Designing a minibinder for a CarD-like protein

The target is a CarD-like/TRCF RNAP-interacting domain-containing protein from Lachnospiraceae.

Target sequence: MKTYHIGEKVVHCPEGVCEVEDICQIEMNKIKKYYYRLKPIQSNVKVVYIPIDKIEMHVRPLKTKQELEKIFCIEPEEQLICYRNPQKRMDIQNQAVREDDAVMLIQLIKMYRRKRQKNHISLGDARWLKEAECYLFSEMSEVLECDYNFLLQCAQYNQKIECA

Starting binder sequence: MPRSIAEALAEDADLILKADDAIVLRLPDRTLTFRFDARLRGDPRVRSLRRLIAEGAISPEELVASLDYLFAHGRIEEER

The two are predicted to dock like this:
């Protein structure tokens, strides 16, 4: 069983990079259970509690700098399909987050940010975009040691990143 | 559908506290979302919970009490 220490960074799906803030006990119906308390660093989510014996099912280690640099450079393909049916589109987008499909995520994020410069995008897509950005770019910001909003700007305007 | 939040958590649900928006329980096969809707907006217990979530400080005891209350009075959305 993998144990995590207070102060350690992990990636929670779908909340993005979290710091292990505490290990605490919660008593429910006279049953005591231990939880990791995780604090997302970039999300509007304030706290995540995960049972200690299930932590490996819900978090992963951060990707390497080399992996994230390669992902950041991926551009949207011309045949990237954006379905007109809102429910099917949202299902596909949410699946990309659940499955950590970084190739799909970076392409969609770049597409939506660039599309939004010229045209309105739907409220549902805008909400998904904010969550997807948080998931992927909180990790990029942490690992590449670059400002979160700077990275998003670079992705939007197709600018190179020079982090140190 | 579990009878109480305690039953859901005993089945190893993840508990996610979103800012002012919701409490989310992730079960192995589905996600349950308890949203703070207009019906509950004026409720003192819900107001207190939302303040503690917004401040990033909620104790385990306050969490348990709030979960039981929300399960009894909240609107539950289910997602596969």
């Amino acid at each position: 069983m993998k144990t995590y220490h207070i102060g350690e960074k992990v990636v929670h799906c779908p909340e993005g990079v979290c710091e292990v803030e505490d290990i605490c006990q919660i008593e429910m119906n006279k049953i005591k259970k231990y939880y990791y308390r995780l604090k997302p660093i970039q999300s509007n989510v304030k706290v995540v509690y995960i049972p200690i014996d299930k932590i490996e099912m819900h978090v992963r280690p951060l990707k390497t700098k080399q992996e994230l640099e390669k992902i950041f450079c991926i551009e949207p393909e011309e045949q990237l399909i954006c379905y007109r049916n809102p429910q099917k589109r949202m299902d596909i987008q949410n699946q990309a987050v659940r499955e950590d499909d970084a190739v799909m995520l970076i392409q969609l994020i770049k597409m939506y940010r660039r599309k939004r410069q010229k045209n309105h995008i739907s409220l549902g897509d805008a909400r998904w975009l904010k969550e997807a950005e948080c998931y992927l770019f909180s990790e990029m910001s942490e690992v590449l040691e670059c400002d979160y909003n700077f990275l998003l700007q670079c992705a939007q305007y197709n600018q190179k990143i020079e982090c140190a | 559908m579990p009878r109480s939040i305690a039953e859901a958590l005993a089945e190893d649900a993840d508990l996610i506290l979103k800012a002012d928006d919701a409490i989310v329980l992730r079960l192995p096969d589905r996600t349950l979302t308890f949203r703070f809707d207009a019906r509950l907006r004026g409720d003192p217990r819900v107001r207190s919970l939302r303040r503690l979530i917004a401040e990033g400080a909620i104790s385990p005891e306050e969490l348990v009490a709030s979960l039981d209350y929300l399960f009894a009075h909240g609107r539950i959305e289910e997602e596969r």

All structures and effects described here come from computation, and none has been measured in the laboratory.

1. The first design makes two replacements in the starting binder, L9->Q in helix 1 and L15->N in strand 1. Predicted affinity decreases. In the parent sequence, L9 rests against target M28 and forms a backbone hydrogen bond to target K33. L15 pairs its backbone with target Y49 and also packs against that residue. The variant cannot be placed on the target with confidence, so its new contacts are unknown. Polar amides are probably poor substitutes for leucine beside a methionine and an aromatic ring, but either replacement could be responsible. The parent sequence is kept.

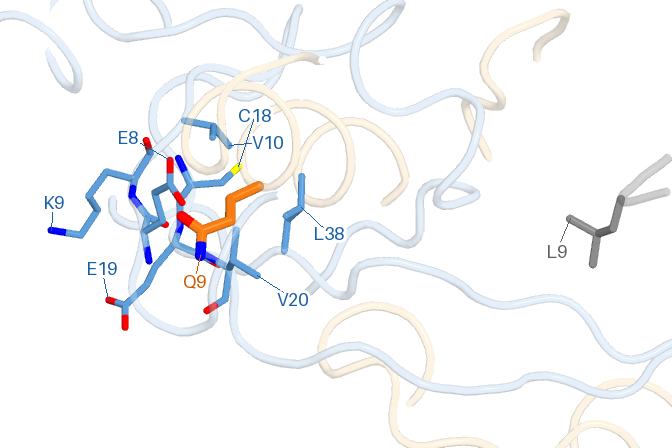
L9->Q, with the variant overlaid on the parent's pose and target residues including V10, C18, V20 and L38 drawn; the old side chain is gray, the new one orange and the target's residues blue. Dashes in these pictures mark polar contacts in a single prediction; some don't hold up in repeat predictions, and the text doesn't count them.

2. The replacement I16->N, in strand 1, is predicted to weaken binding. Binder I16 lies against target V45 and V48, an aliphatic surface well matched to isoleucine, and with asparagine no reliable pose emerges. The likely explanation is that an amide gives up water on burial and finds no hydrogen-bonding partner in valine side chains. Asparagine also favors a strand less than isoleucine does. I16 stays.

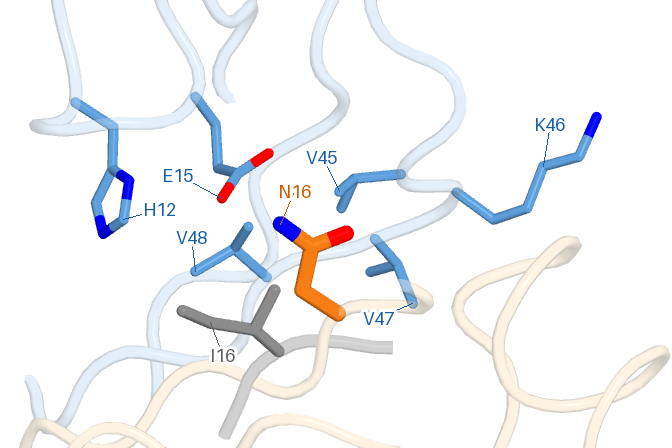
I16->N, overlaid on the parent's pose, with target V45, K46, V47 and V48.

3. This design combines L15->K in strand 1 with A54->E in helix 2, and predicted affinity falls. In the parent sequence, binder L15 sits against target Y49, while A54 makes a backbone hydrogen bond to target K46. Both nonpolar side chains become charged, and the modelled complex is too uncertain to show what they touch. Glutamate near a lysine might seem attractive, but there is no evidence here of a salt bridge. The two effects cannot be separated, and neither replacement is carried forward.

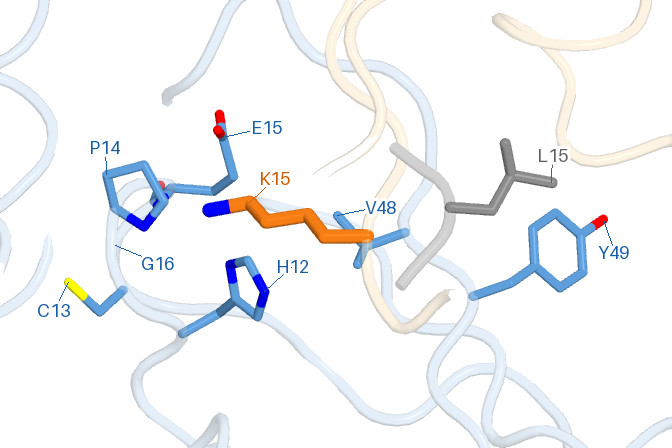
L15->K, overlaid on the parent's pose, with target residues including P14, E15, V48 and Y49.

4. Next come D14->I and K18->R, both in strand 1. Predicted affinity increases greatly. Binder D14 packs against target I50 and H58 and hydrogen-bonds to H58; isoleucine gives up that bond but keeps the packing. Binder K18 lies against target V45, whereas arginine only grazes N44 and V45. Elsewhere, binder I5, A6 and L17 gain contacts with target M28, N29 and Y49, respectively. A plausible reading is that a branched hydrophobic residue suits both the strand and the surface around I50 better than a carboxylate, although neither replacement is tested alone. This design becomes the parent sequence.

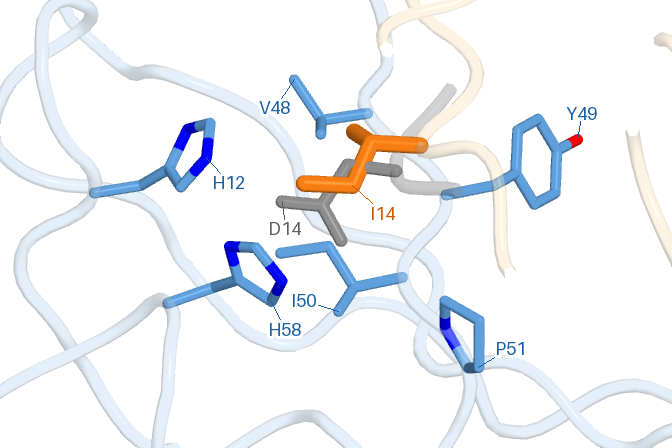
D14->I, with target residues including V48, Y49, I50 and H58.

5. With R18->L in strand 1, predicted affinity decreases. Leucine packs against target V45, which the arginine only brushes, while binder A6 loses its contact with target N29. An added hydrophobic contact is therefore no guarantee of improvement. Position 18 may be exposed enough to prefer a polar side chain, though the contacts do not settle this. The parent sequence keeps R18.

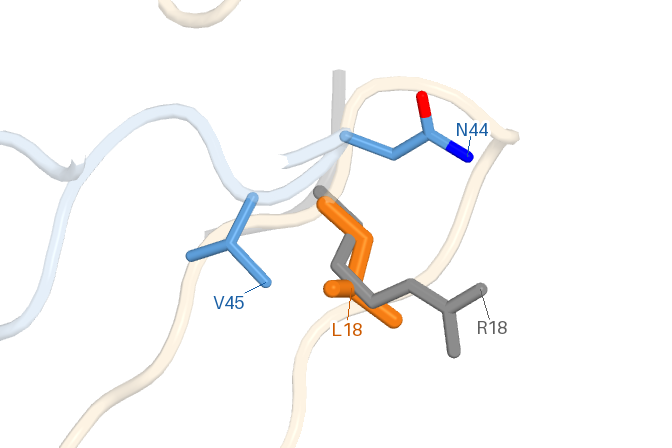
R18->L, with target N44 and V45.

6. Two replacements in helix 2, V46->A and S48->Q, are together predicted to strengthen binding. Neither binder position has a persistent contact with the target, before or after. Binder L63 gains packing against target I26, and binder I53 loses it against target K46. Alanine and glutamine favor helices more than valine and serine do, so the pair may steady helix 2 or adjust how it sits in the fold. Any such effect is indirect and cannot be assigned to one of the two. Both enter the parent sequence.

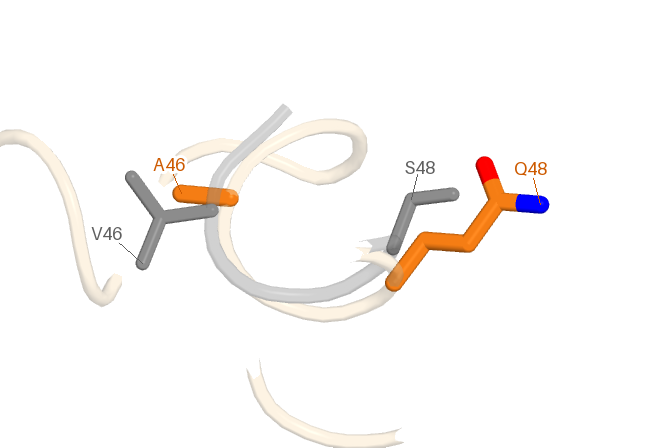
V46->A and S48->Q, with no target residue close enough to be drawn.

7. The replacement L63->F, in helix 3, leaves predicted affinity essentially unchanged. Leucine touches target I26 and Y49, and phenylalanine retains only Y49. Other contacts shift too: binder L9 and L15 reach target Y35, and binder L17 trades target Y49 for K46. The site seems to accept either hydrophobic side chain, with gains and losses roughly cancelling. The parent sequence retains L63.

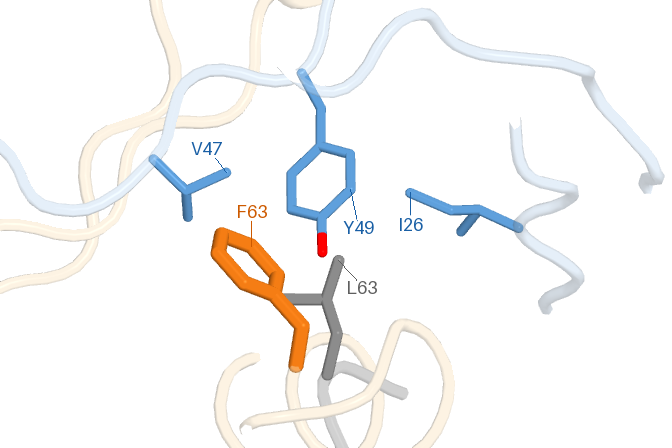
L63->F, with target I26, V47 and Y49.

8. Predicted affinity falls when A54->D is made in helix 2. The backbone hydrogen bond from binder A54 to target K46 disappears, and the aspartate makes only a glancing contact with that lysine, forming no salt bridge. Packing against target I26 passes from binder L63 to P60. Aspartate is a poor helix former and may disturb the backbone geometry that the hydrogen bond needs. As with the glutamate in design 3, which came with another replacement, an acid near K46 brings no evident reward. A54 is kept.

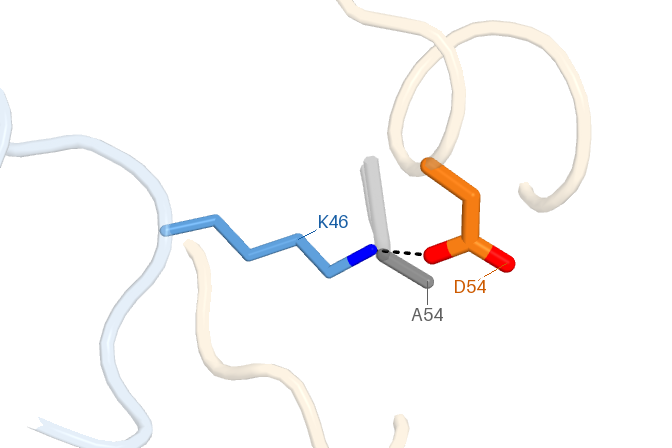
A54->D, with target K46.

9. The replacement R26->F, in strand 2, is predicted to weaken binding severely. In the parent sequence, binder R26 hydrogen-bonds to target H12, near the acidic E15. Phenylalanine holds no lasting contact with the target, and binder L63 also loses target I26. The lost hydrogen bond may contribute, but so may the presence of a rigid, nonpolar ring in place of a flexible, polar side chain. The design is set aside.

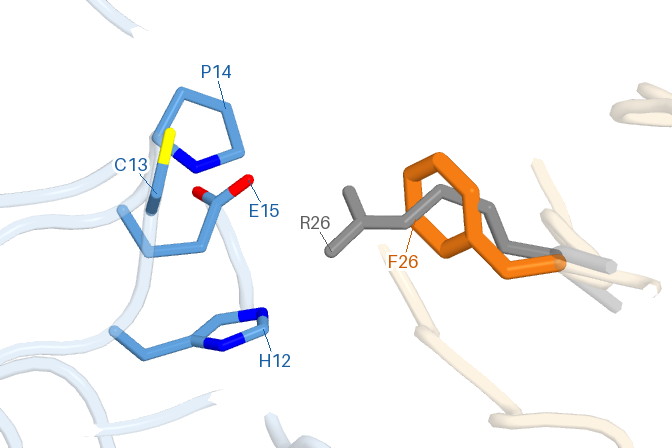
R26->F, with target H12, C13, P14 and E15.

10. Here R18->N in strand 1 is paired with R26->Q in strand 2, and predicted affinity holds about level. Like the arginine before it, binder N18 only skims target N44, V45 and K46. Binder Q26 lacks the hydrogen bond to target H12, and packing is lost between binder L17 and target V47 and between binder A19 and target K46. Unless the replacements offset each other, neither position strictly needs a positive charge. The lost bond to H12 is then unlikely to explain design 9 by itself, and polarity looks more important. The parent sequence is unchanged.

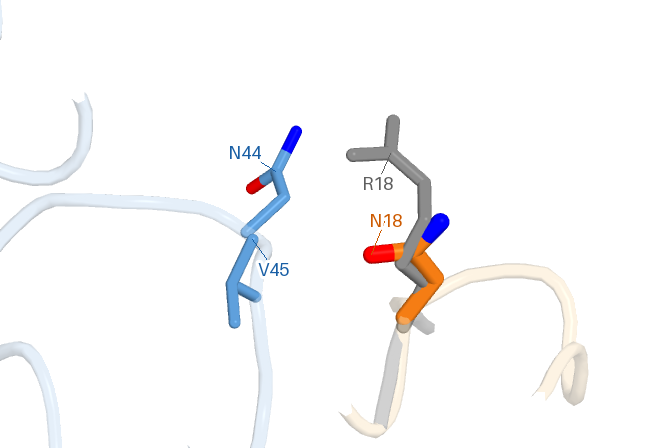
R18->N, with target N44 and V45.

11. On making L67->R in helix 3, predicted affinity rises. The leucine has only a marginal contact with target M28, and the arginine has no stable target contact at all. The differences lie elsewhere: binder A10 gains a backbone hydrogen bond to target K33, P60 packs against target Y49, and E61 against target I26. Meanwhile, binder I5 leaves target M28, L17 leaves target Y49, and D12 loses a salt bridge to target K54. Arginine may let the binder settle into a slightly different position, but the contacts give no direct explanation. This design is the new parent sequence.

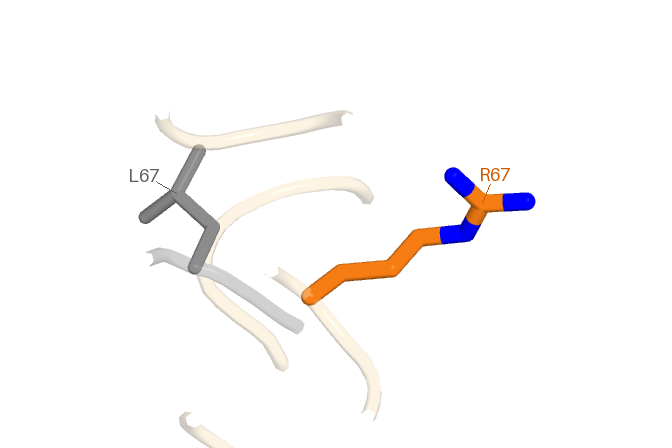
L67->R, with the earlier binder overlaid on the new pose and no target residue near enough to be drawn.

12. The replacement G56->A falls in the loop after helix 2. Predicted affinity decreases sharply. Alanine preserves the glycine's backbone hydrogen bond to target R37 and adds packing against target K46 and V47, while binder A10 loses its bond to target K33. Glycine can adopt backbone angles that are costly for other residues, so the methyl group may strain the turn or crowd the target. Either would be consistent with the new contacts bringing no benefit. G56 remains.

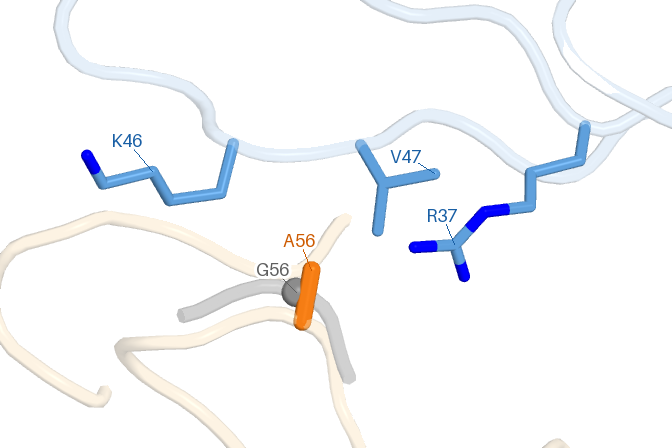
G56->A, with target R37, K46 and V47.

13. This design carries L15->I and L17->K, both in strand 1, and predicted affinity falls steeply. In the parent sequence, binder L15 pairs its backbone with target Y49, and L17 pairs with target K46 and V47 while packing against V47. The variant yields no trustworthy pose. Lysine is the more suspect change, since it brings a positive charge to a valine surface close to target K46. However, isoleucine differs from leucine in shape and may also contribute. Both leucines are retained.

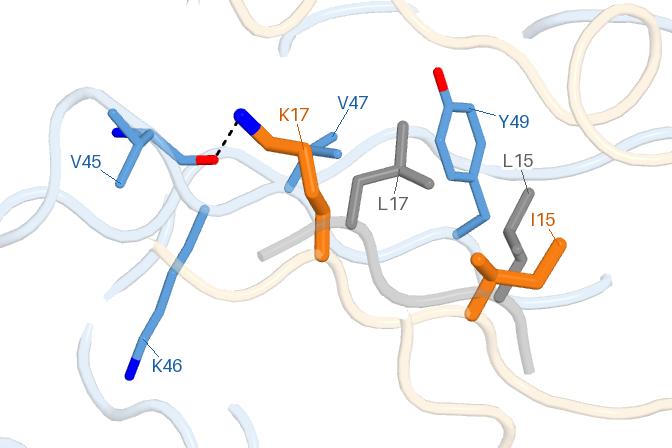
L17->K and L15->I, with target V45, K46, V47 and Y49.

14. Together, A13->Y in the loop before strand 1 and R18->D within that strand are predicted to weaken binding greatly. Binder A13 lightly touches target Y35, Y49 and P51, and the much larger tyrosine manages only faint contact with Y49, I50 and P51. Binder D18 just reaches target N44. Binder L9 loses its backbone hydrogen bond to target K33, and D12 loses its salt bridge to K33, along with an unfavorable approach to target D53. The tyrosine may displace the loop, or the aspartate may unsettle the strand; the pair cannot distinguish these. Neither is adopted.

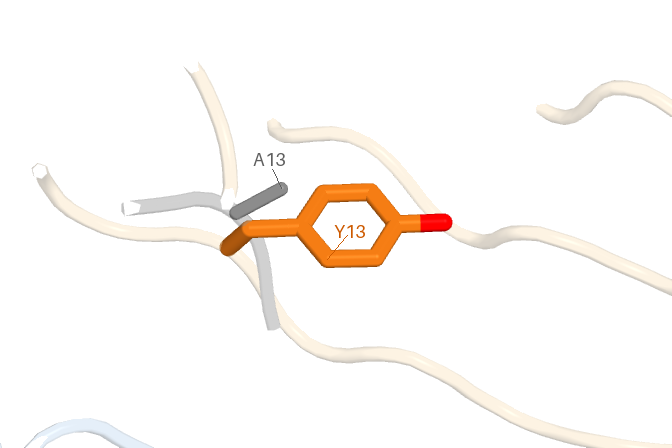
A13->Y, with no target residue within drawing range.

15. With P60->M in helix 3, predicted affinity stays about the same. Methionine keeps the proline's packing against target I26 and Y49 and extends to Y35. In exchange, binder L9, A19 and E61 lose contact with target M28, N44 and I26, respectively. The longer side chain appears to fit, but its extra reach may be offset by those losses. The parent sequence keeps P60.

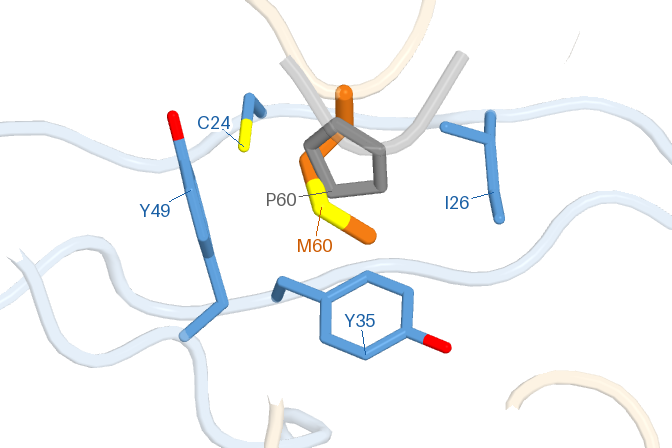
P60->M, with target C24, I26, Y35 and Y49.

The best design overall is design 11, which carries D14->I, K18->R, V46->A, S48->Q and L67->R. Its interface is modelled with confidence, and its predicted affinity is far higher than that of the starting binder.

Final binder sequence: MPRSIAEALAEDAILILRADDAIVLRLPDRTLTFRFDARLRGDPRARQLRRLIAEGAISPEELVASRDYLFAHGRIEEER

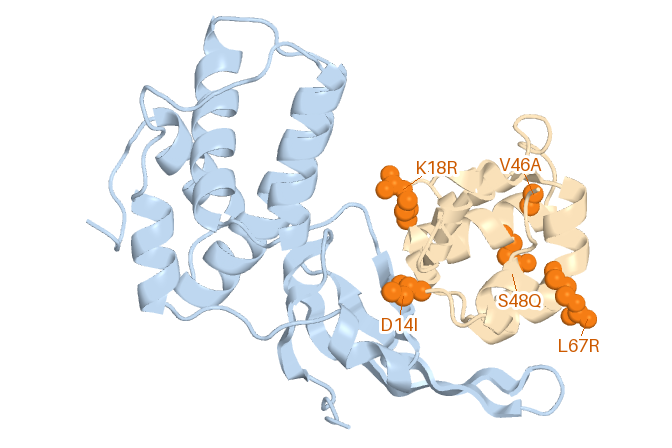
The whole final complex, with the target pale blue, the binder pale orange and the side chains that differ from the start as orange spheres.

The predictions favor a binder that lays a hydrophobic strand alongside target residues N44 to I50. Binder L15, L17 and A19 supply the backbone pairing, while I14 covers target I50 and H58, I16 covers V45 and V48, and L15 and L17 cover Y49 and V47. Every design with a polar or charged residue at 15, 16 or 17 fares worse, although only position 16 is tested alone.

Around this strand, the models favor nonpolar cover for target I26, M28 and Y49, supplied largely by binder L9, P60 and V64. Methionine at binder position 60 and phenylalanine at 63 are tolerated without gain. Target K33 takes backbone hydrogen bonds from binder L9 and A10 and a salt bridge from D12. Binder positions 18 and 26 appear to suit arginine or a neutral amide, and in the final model R26 packs against target P14 and forms a salt bridge with E15. Away from direct contact, the helix-favoring pair A46 and Q48 is preferred, as is R67.

The predictions argue against hydrophobic replacements at binder positions 18 and 26, an acid at 54, the combination of Y13 with D18, and even a methyl group in place of the glycine at 56.